Substitutions in a minibinder directed at a phosphoesterase

The target was a phosphoesterase with the sequence: MMSAKLKNKDNFLVGVISDTHGLLRPGIAKIFNGTDLIIHAGDVDRPNILEALREIAPVTAVRGNMDYGEWANKLPVTEIIEIGNVCLYMFHNPYQLDLDPGAAGFAAVINGHTHNPFVEKKNGVLFLNPGSAGPKRGDYPVTVSLLHIRGSDLDAQIIQMDE

The starting minibinder had the sequence: QPASPKMLNAMIHLELKAAERAAAGDPPSYEDFLSNRLIELGREFPSPAFVEIVREILKGTGALAEFEKRLQ

This is the structural model for those sequences.
Amino acid sequence: MMSAKLKNKDNFLVGVISDTHGLLRPGIAKIFNGTDLIIHAGDVDRPNILEALREIAPVTAVRGNMDYGEWANKLPVTEIIEIGNVCLYMFHNPYQLDLDPGAAGFAAVINGHTHNPFVEKKNGVLFLNPGSAGPKRGDYPVTVSLLHIRGSDLDAQIIQMDE
Amino acid sequence: QPASPKMLNAMIHLELKAAERAAAGDPPSYEDFLSNRLIELGREFPSPAFVEIVREILKGTGALAEFEKRLQ
């Protein structure tokens, strides 16, 4: 049974993180403090990343293209996440989207892979990439996201971590 | 907690795409593959709404006839 607070709640806060590549930065716990759920869009690289995130909030994760080994084989390639009155669709590589997410009733599609943070609403569906929270690579910022869910209204914020 | 109608609808749409991928290059197996998967999904997530959601999504397709046959 999901916790009773999920049933009696109109607003949810979701921590969205991806492409950690074996690194979990110290600031994550403060940024994700008070989230109802953390979702990891893949390329975790080490299972201890998920264990550390679980100390903050419940975690669901999908398998990225760099996730190998027995622990990674237990991660689903895709995940449907129901929170309140919305369903989110999560998988690692955005170029593998092969359906119309609006027709399937998804309020959001969540991806990683590109390390390029962005938020875009198109045809009633929120497309979210939290960027990469892992080692800094080139000019890409180090980022995570907070996803606010208010009934059926979704709002995502990209949070830059590298300073 | 039982899967909501919204979650069942999403799961069924994903099964449609999985069946399309499995049947690529072998079209006669699409209805068999999909119908078996939907029966299994309905057993895993029992809901009074399940059958009606499947009927609405598959309305006007040959796959509906195969699903109805297996439901019996």
């Amino acid at each position: 049974m999901m916790s009773a607070k999920l049933k009696n709640k109109d607003n949810f806060l979701v921590g969205v993180i991806s492409d950690t590549h074996g690194l979990l930065r110290p600031g994550i716990a403060k940024i994700f403090n008070g989230t109802d759920l953390i979702i990891h869009a893949g390329d975790v690289d080490r299972p201890n990343i998920l264990e550390a995130l679980r100390e903050i909030a419940p975690v669901t994760a999908v398998r990225g293209n760099m996730d190998y080994g027995e622990w990674a084989n237990k991660l689903p390639v895709t995940e449907i996440i129901e929170i309140g009155n919305v369903c989110l669709y999560m998988f690692h590589n955005p170029y593998q989207l092969d359906l119309d997410p609006g027709a399937a009733g998804f309020a959001a599609v969540i991806n990683g892979h590109t390390h390029n943070p962005f938020v875009e609403k198109k045809n009633g569906v929120l497309f979210l990439n939290p960027g990469s929270a892992g080692p800094k690579r080139g000019d890409y910022p180090v980022t995570v996201s907070l996803l606010h869910i208010r009934g059926s209204d979704l709002d995502a914020q990209i949070i830059q971590m590298d300073e | 907690q039982p899967a909501s109608p919204k979650m069942l609808n999403a799961m069924i749409h994903l099964e449609l795409k999985a069946a399309e991928r499995a049947a690529a290059g072998d079209p006669p197996s699409y209805e068999d593959f999909l119908s078996n998967r939907l029966i299994e999904l309905g057993r895993e997530f029992p809901s009074p709404a399940f059958v009606e959601i499947v009927r609405e999504i598959l309305k006007g397709t040959g796959a509906l006839a195969e699903f109805e046959k297996r439901l019996q």

All structures and binding outcomes described here were computed predictions, with no experimental measurement behind them.

1. The first mutant carried N9D, which was predicted to worsen binding. In the starting design, N9 on the binder's first helix formed a hydrogen bond to the backbone of target A104. Aspartate is similar in size, but it is charged and its side chain cannot donate a hydrogen bond, which may have accounted for the loss. The mutant could not be placed reliably on the target, and the starting design remained the baseline.

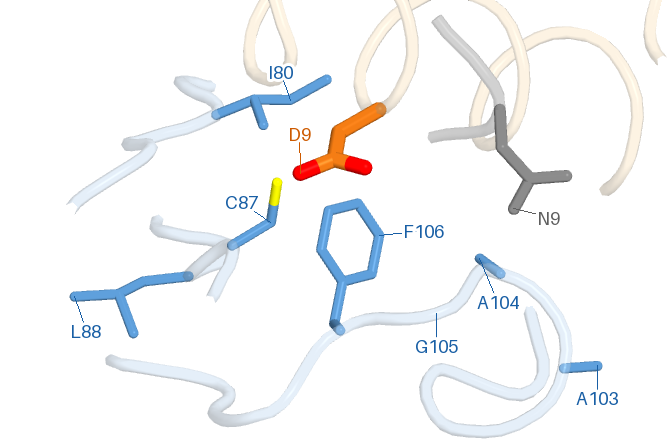
N9D is laid onto the earlier design's pose near target A103, A104 and G105, with the old side chain in gray, the new one in orange and target residues in blue. Dashes in these pictures mark polar contacts in a single prediction; some don't hold up in repeat predictions, and the text doesn't count them.

2. Given K17L, the mutant was expected to roughly equal the baseline in binding the target. Binder K17, on the first helix, had lain against target D98 and L99 and formed a hydrogen bond to the D98 backbone. Leucine gave up the bond but still touched both residues, so nonpolar contact may have made up the difference. The substitution was not kept.

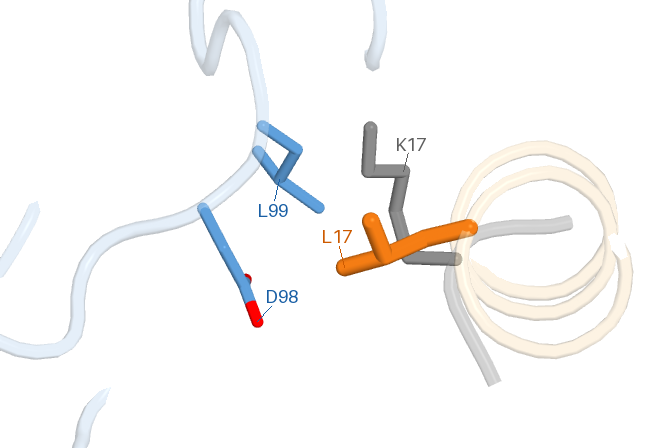
Binder substitution K17L is shown beside target D98 and L99.

3. Bearing M7E, the binder was predicted to bind less strongly. Its M7, near the start of the first helix, had rested on I80 in a target strand, whereas the mutant had no dependable bound arrangement. A carboxylate was probably a poor neighbour for this hydrophobic residue, and the nearby target E82 may also have repelled it. Methionine was retained.

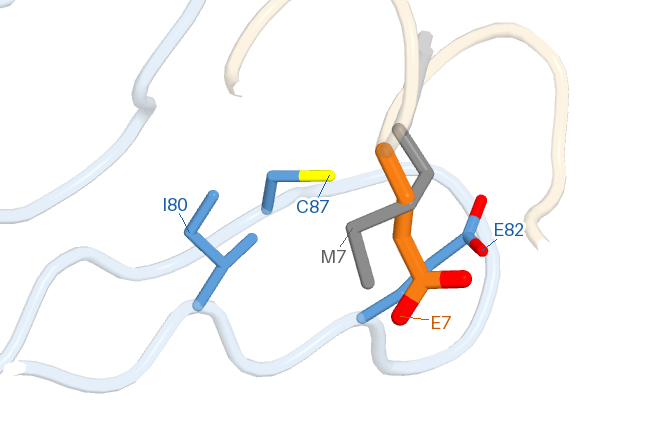
Binder substitution M7E is shown with target I80, E82 and C87.

4. K17R likely made the design a tighter binder than the baseline, according to the prediction. Like lysine, arginine formed a hydrogen bond to the backbone of target D98 and lay against D98 and L99, while binder H13 lost its packing against target A103. The broader guanidinium group may have suited this acidic loop, but the contacts did not explain the gain. This mutant became the baseline.

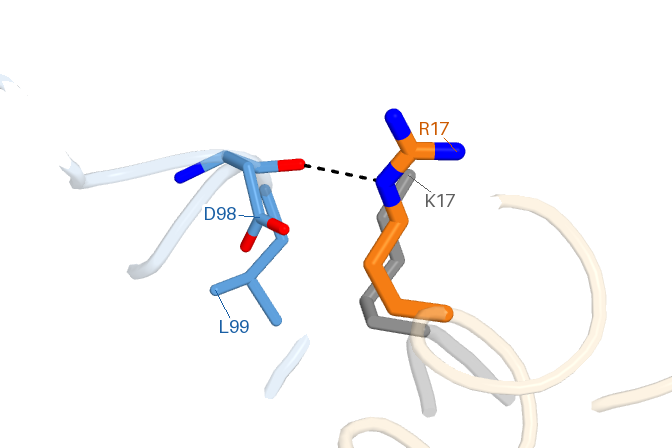
Binder substitution K17R is shown next to target D98 and L99.

5. The next mutant combined K6R+H13N+R17K, which was predicted to worsen binding greatly. In the baseline's first helix, K6 touched target N85 and C87, H13 bonded to the backbone of target A103 and rested on A104, and R17 engaged target D98 and L99. No trustworthy complex emerged for the mutant. Undoing the arginine at position 17 and shortening residue 13 were both plausible costs, but their effects could not be separated, and the set was discarded.

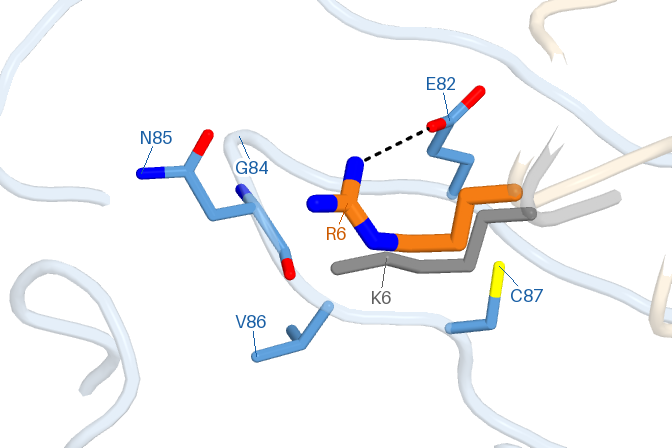
K6R, one of the binder's three substitutions, is shown with target E82, N85, V86 and C87.

6. Given K6R+M7Y+R21K, the mutant was expected to surpass the baseline. Binder R6 kept lysine's contacts with target N85 and C87 and added a salt bridge to E82, a hydrogen bond to the N85 backbone and contact with V86. Binder Y7 lay on target I80 but lacked methionine's contact with E82. Farther along the helix, K21 preserved the salt bridge to target D98 and also leaned against that residue. The new arginine interactions offered a plausible explanation, although no substitution was tested alone. All three were carried forward.

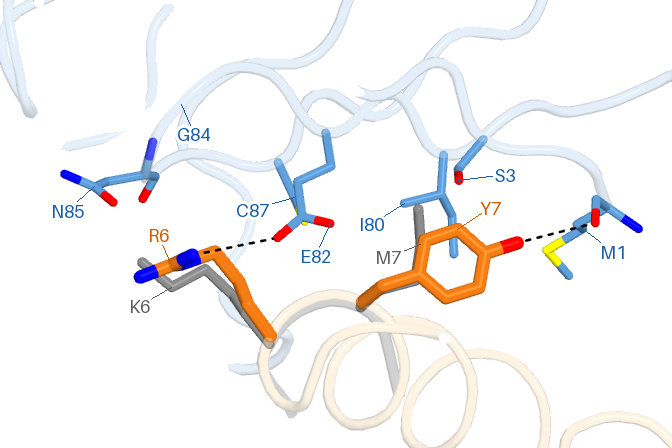
Binder substitutions K6R and M7Y are shown among target I80, E82, N85 and C87.

7. With H13F, the binder was predicted to hold the target far less strongly. Binder H13 had rested against target A104, and phenylalanine touched both A103 and A104, so packing did not explain the loss. Histidine had formed a hydrogen bond to the A103 backbone in an earlier model, suggesting that the site favored a polar ring over a purely hydrophobic one. The baseline kept H13.

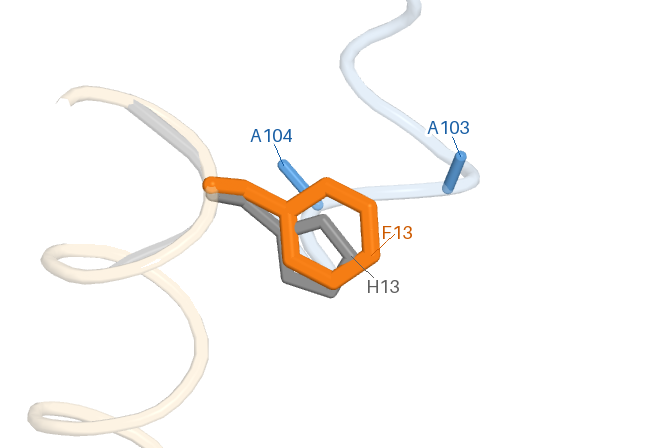
Binder substitution H13F is shown beside target A103 and A104.

8. R6Q likely produced a much looser binder than the baseline, as modelled. Binder R6 had paired with target E82, bonded to the N85 backbone and stretched across N85, V86 and C87. Glutamine only grazed E82, N85 and C87. Being shorter and neutral, it apparently lacked the reach and charge that this site rewarded, and arginine stayed.

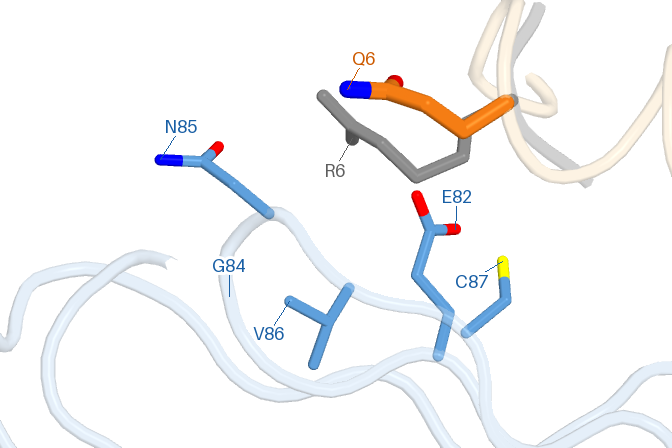
Binder substitution R6Q is shown with target E82, N85, V86 and C87.

9. The following mutant carried Y7A, which tended to worsen predicted binding. Binder Y7 had covered target I80, whereas alanine touched target M1 instead, and binder M11 came into contact with I80. That replacement contact seemed not to compensate for the missing ring. Taken with M7E, the result suggested that position 7 needed a large, mostly nonpolar side chain. Tyrosine was retained.

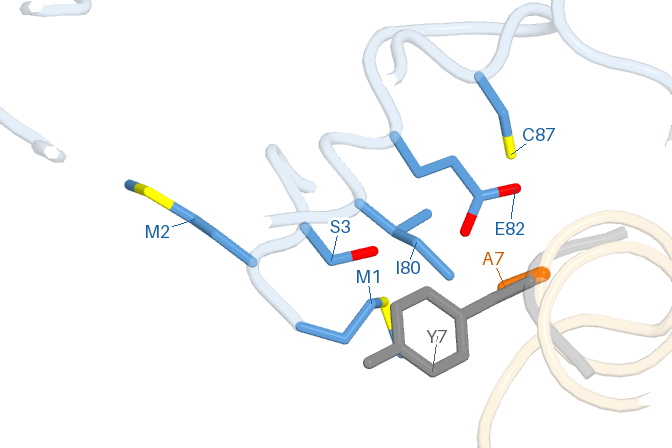
Binder substitution Y7A is shown near target M1, I80 and E82.

10. Given A23Y, the mutant was expected to bind better than the baseline. Position 23 lay in a binder loop beyond the first helix, and neither alanine nor tyrosine made lasting contact with the target. The interface therefore offered no explanation, though an indirect effect on the binder's own conformation was possible. The mutant became the baseline.

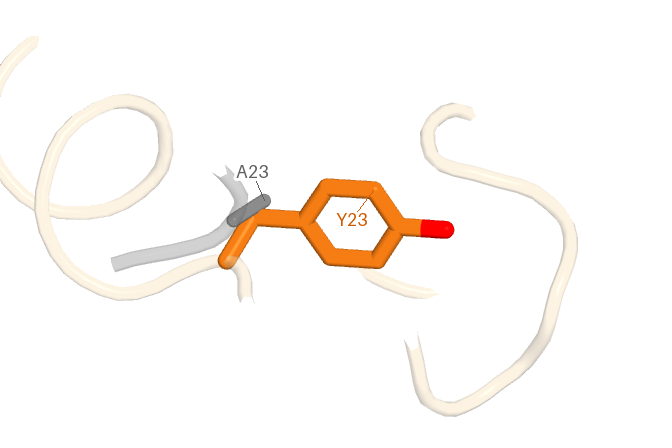
Binder substitution A23Y is shown with no target residue close enough to be drawn.

11. Bearing R6N+L14F+K21E, the binder was predicted to bind much less strongly. In the baseline, R6 lay along target N85, V86 and C87, L14 sat among target I80, Y89, L99 and F106, and K21 formed a salt bridge with target D98. The mutant's position on the target was uncertain. Asparagine may have been too short, phenylalanine too bulky for the hydrophobic cluster, and glutamate repelled by D98, but the loss could not be assigned to any one of them. None was kept.

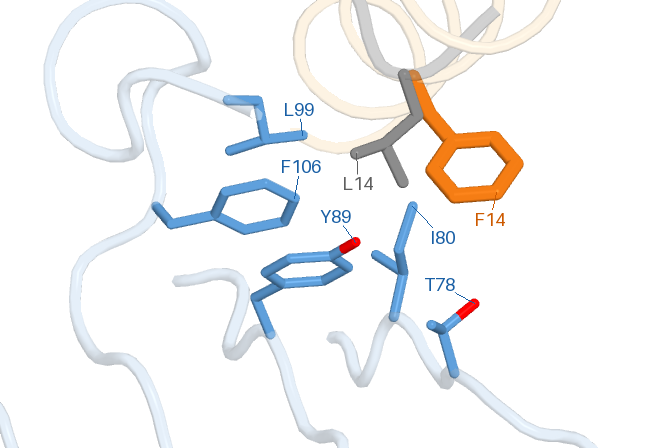
L14F, one of the binder's three substitutions, is shown among target I80, Y89, L99 and F106.

12. S4L+M11D+K21R likely made the binder far looser than the baseline, by prediction. Binder S4, in the loop before the first helix, had formed a hydrogen bond with target E82, while M11 brushed target I80 and K21 paired with target D98. Modelling gave no reliable complex for the mutant. Arginine at position 21 had made the same salt bridge in earlier designs, so suspicion fell more on the lost serine hydroxyl and the new charge near hydrophobic I80. Neither was isolated, and the baseline was unchanged.

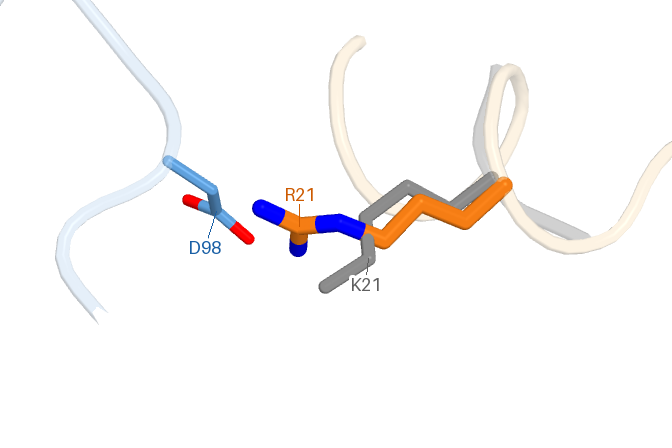
Binder substitution K21R is laid onto the earlier design's pose beside target D98.

13. Next came N9Y, which was computed to worsen binding. Tyrosine lay against target A104 but did not reproduce the hydrogen bond that binder N9 had made to its backbone. As with N9D, the result suggested that a bond to the target backbone mattered at this position, and that packing alone was an inadequate exchange. This mutant was set aside.

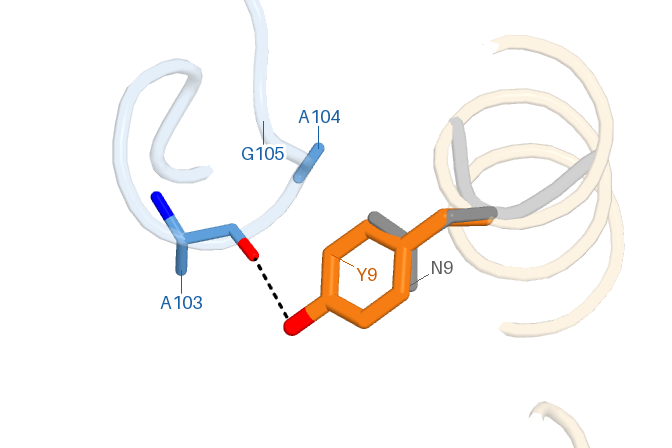
Binder substitution N9Y is shown with target A103, A104 and G105.

14. Given R17E, the mutant was expected to fall far short of the baseline. Glutamate touched target D98 and L99, but it lost arginine's hydrogen bond to the D98 backbone and brought a negative charge close to that aspartate. Because neutral leucine had earlier replaced lysine without that bond and at no evident cost, charge repulsion was the likelier main cause. R17 was retained.

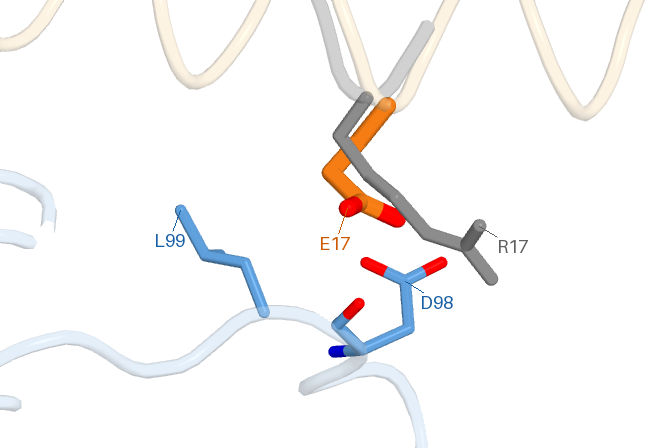
Binder substitution R17E is shown beside target D98 and L99.

15. Bearing N9Y+L14V+A24G, the binder was predicted to bind more strongly. Here Y9 traded asparagine's bond to the target A104 backbone for one to the A103 backbone, and it rested on A104 and G105. The smaller V14 kept target I80, Y89 and F106 but not L99, and binder M11 gained contact with I80. Loop position 24 had no stable target contact before or after. Since N9Y alone had been unfavorable, the accompanying substitutions may have let the helix settle so that tyrosine could reach a backbone partner. All three entered the baseline.

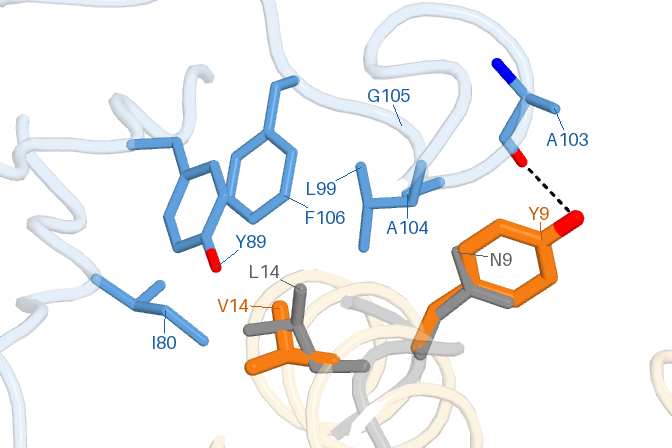
Binder substitutions L14V and N9Y are shown with target I80, Y89, L99, A103, A104 and F106.

16. K21L likely left the binder looser than the baseline, as computed. Leucine still touched target D98 but could not form lysine's salt bridge. Elsewhere, binder V14 gained contact with target L99, while both M11 and V14 lost target I80. The charge pair may thus have helped to position the helix as well as supplying attraction. Lysine was kept.

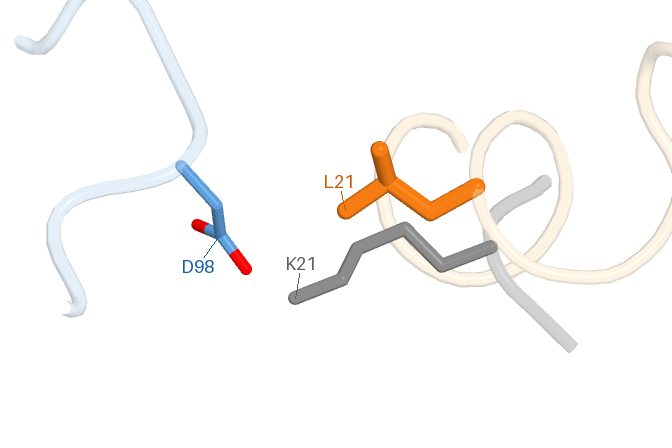
Binder substitution K21L is shown next to target D98.

The best design overall was mutant 15, which differed from the start by K6R+M7Y+N9Y+L14V+K17R+R21K+A23Y+A24G. It was predicted to bind far better than the starting design, and its interface was modelled with confidence. Its sequence was: QPASPRYLYAMIHVELRAAEKAYGGDPPSYEDFLSNRLIELGREFPSPAFVEIVREILKGTGALAEFEKRLQ

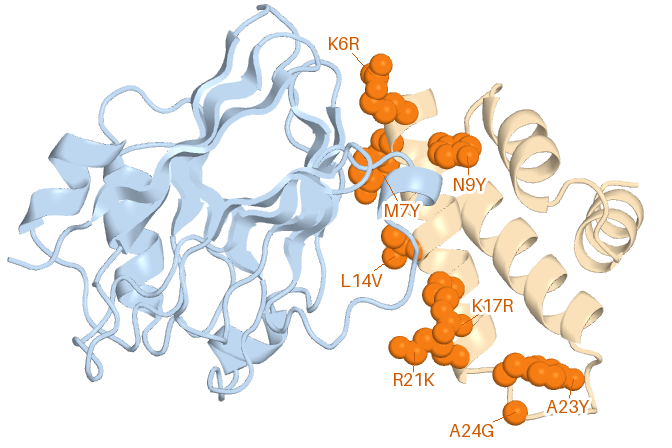
The whole final complex is shown with the target in pale blue, the binder in pale orange and the side chains that differ from the start as orange spheres.

Taken together, the predictions favored a binder helix with a nonpolar centre flanked by positive charges. At one end, arginine at binder position 6 reached target E82 and the N85 backbone, and S4 also bonded to E82. At the other, arginine at 17 bonded to the backbone of target D98, and a basic residue at 21 paired with its side chain. Between them, a large side chain at binder position 7, together with A10, M11 and a modest aliphatic residue at 14, covered the target patch formed by I80, Y89 and F106. Beside target A103 and A104, the favored binder residues could form hydrogen bonds to the backbone: histidine at 13, and asparagine or tyrosine at 9, the tyrosine only in the company of L14V+A24G. Tyrosine at 23 helped for no evident reason.

The predictions argued against acidic residues on this face of the binder, especially near target D98. They also disfavored shortening residues 6 or 7, making residue 21 nonpolar, and replacing H13 with phenylalanine.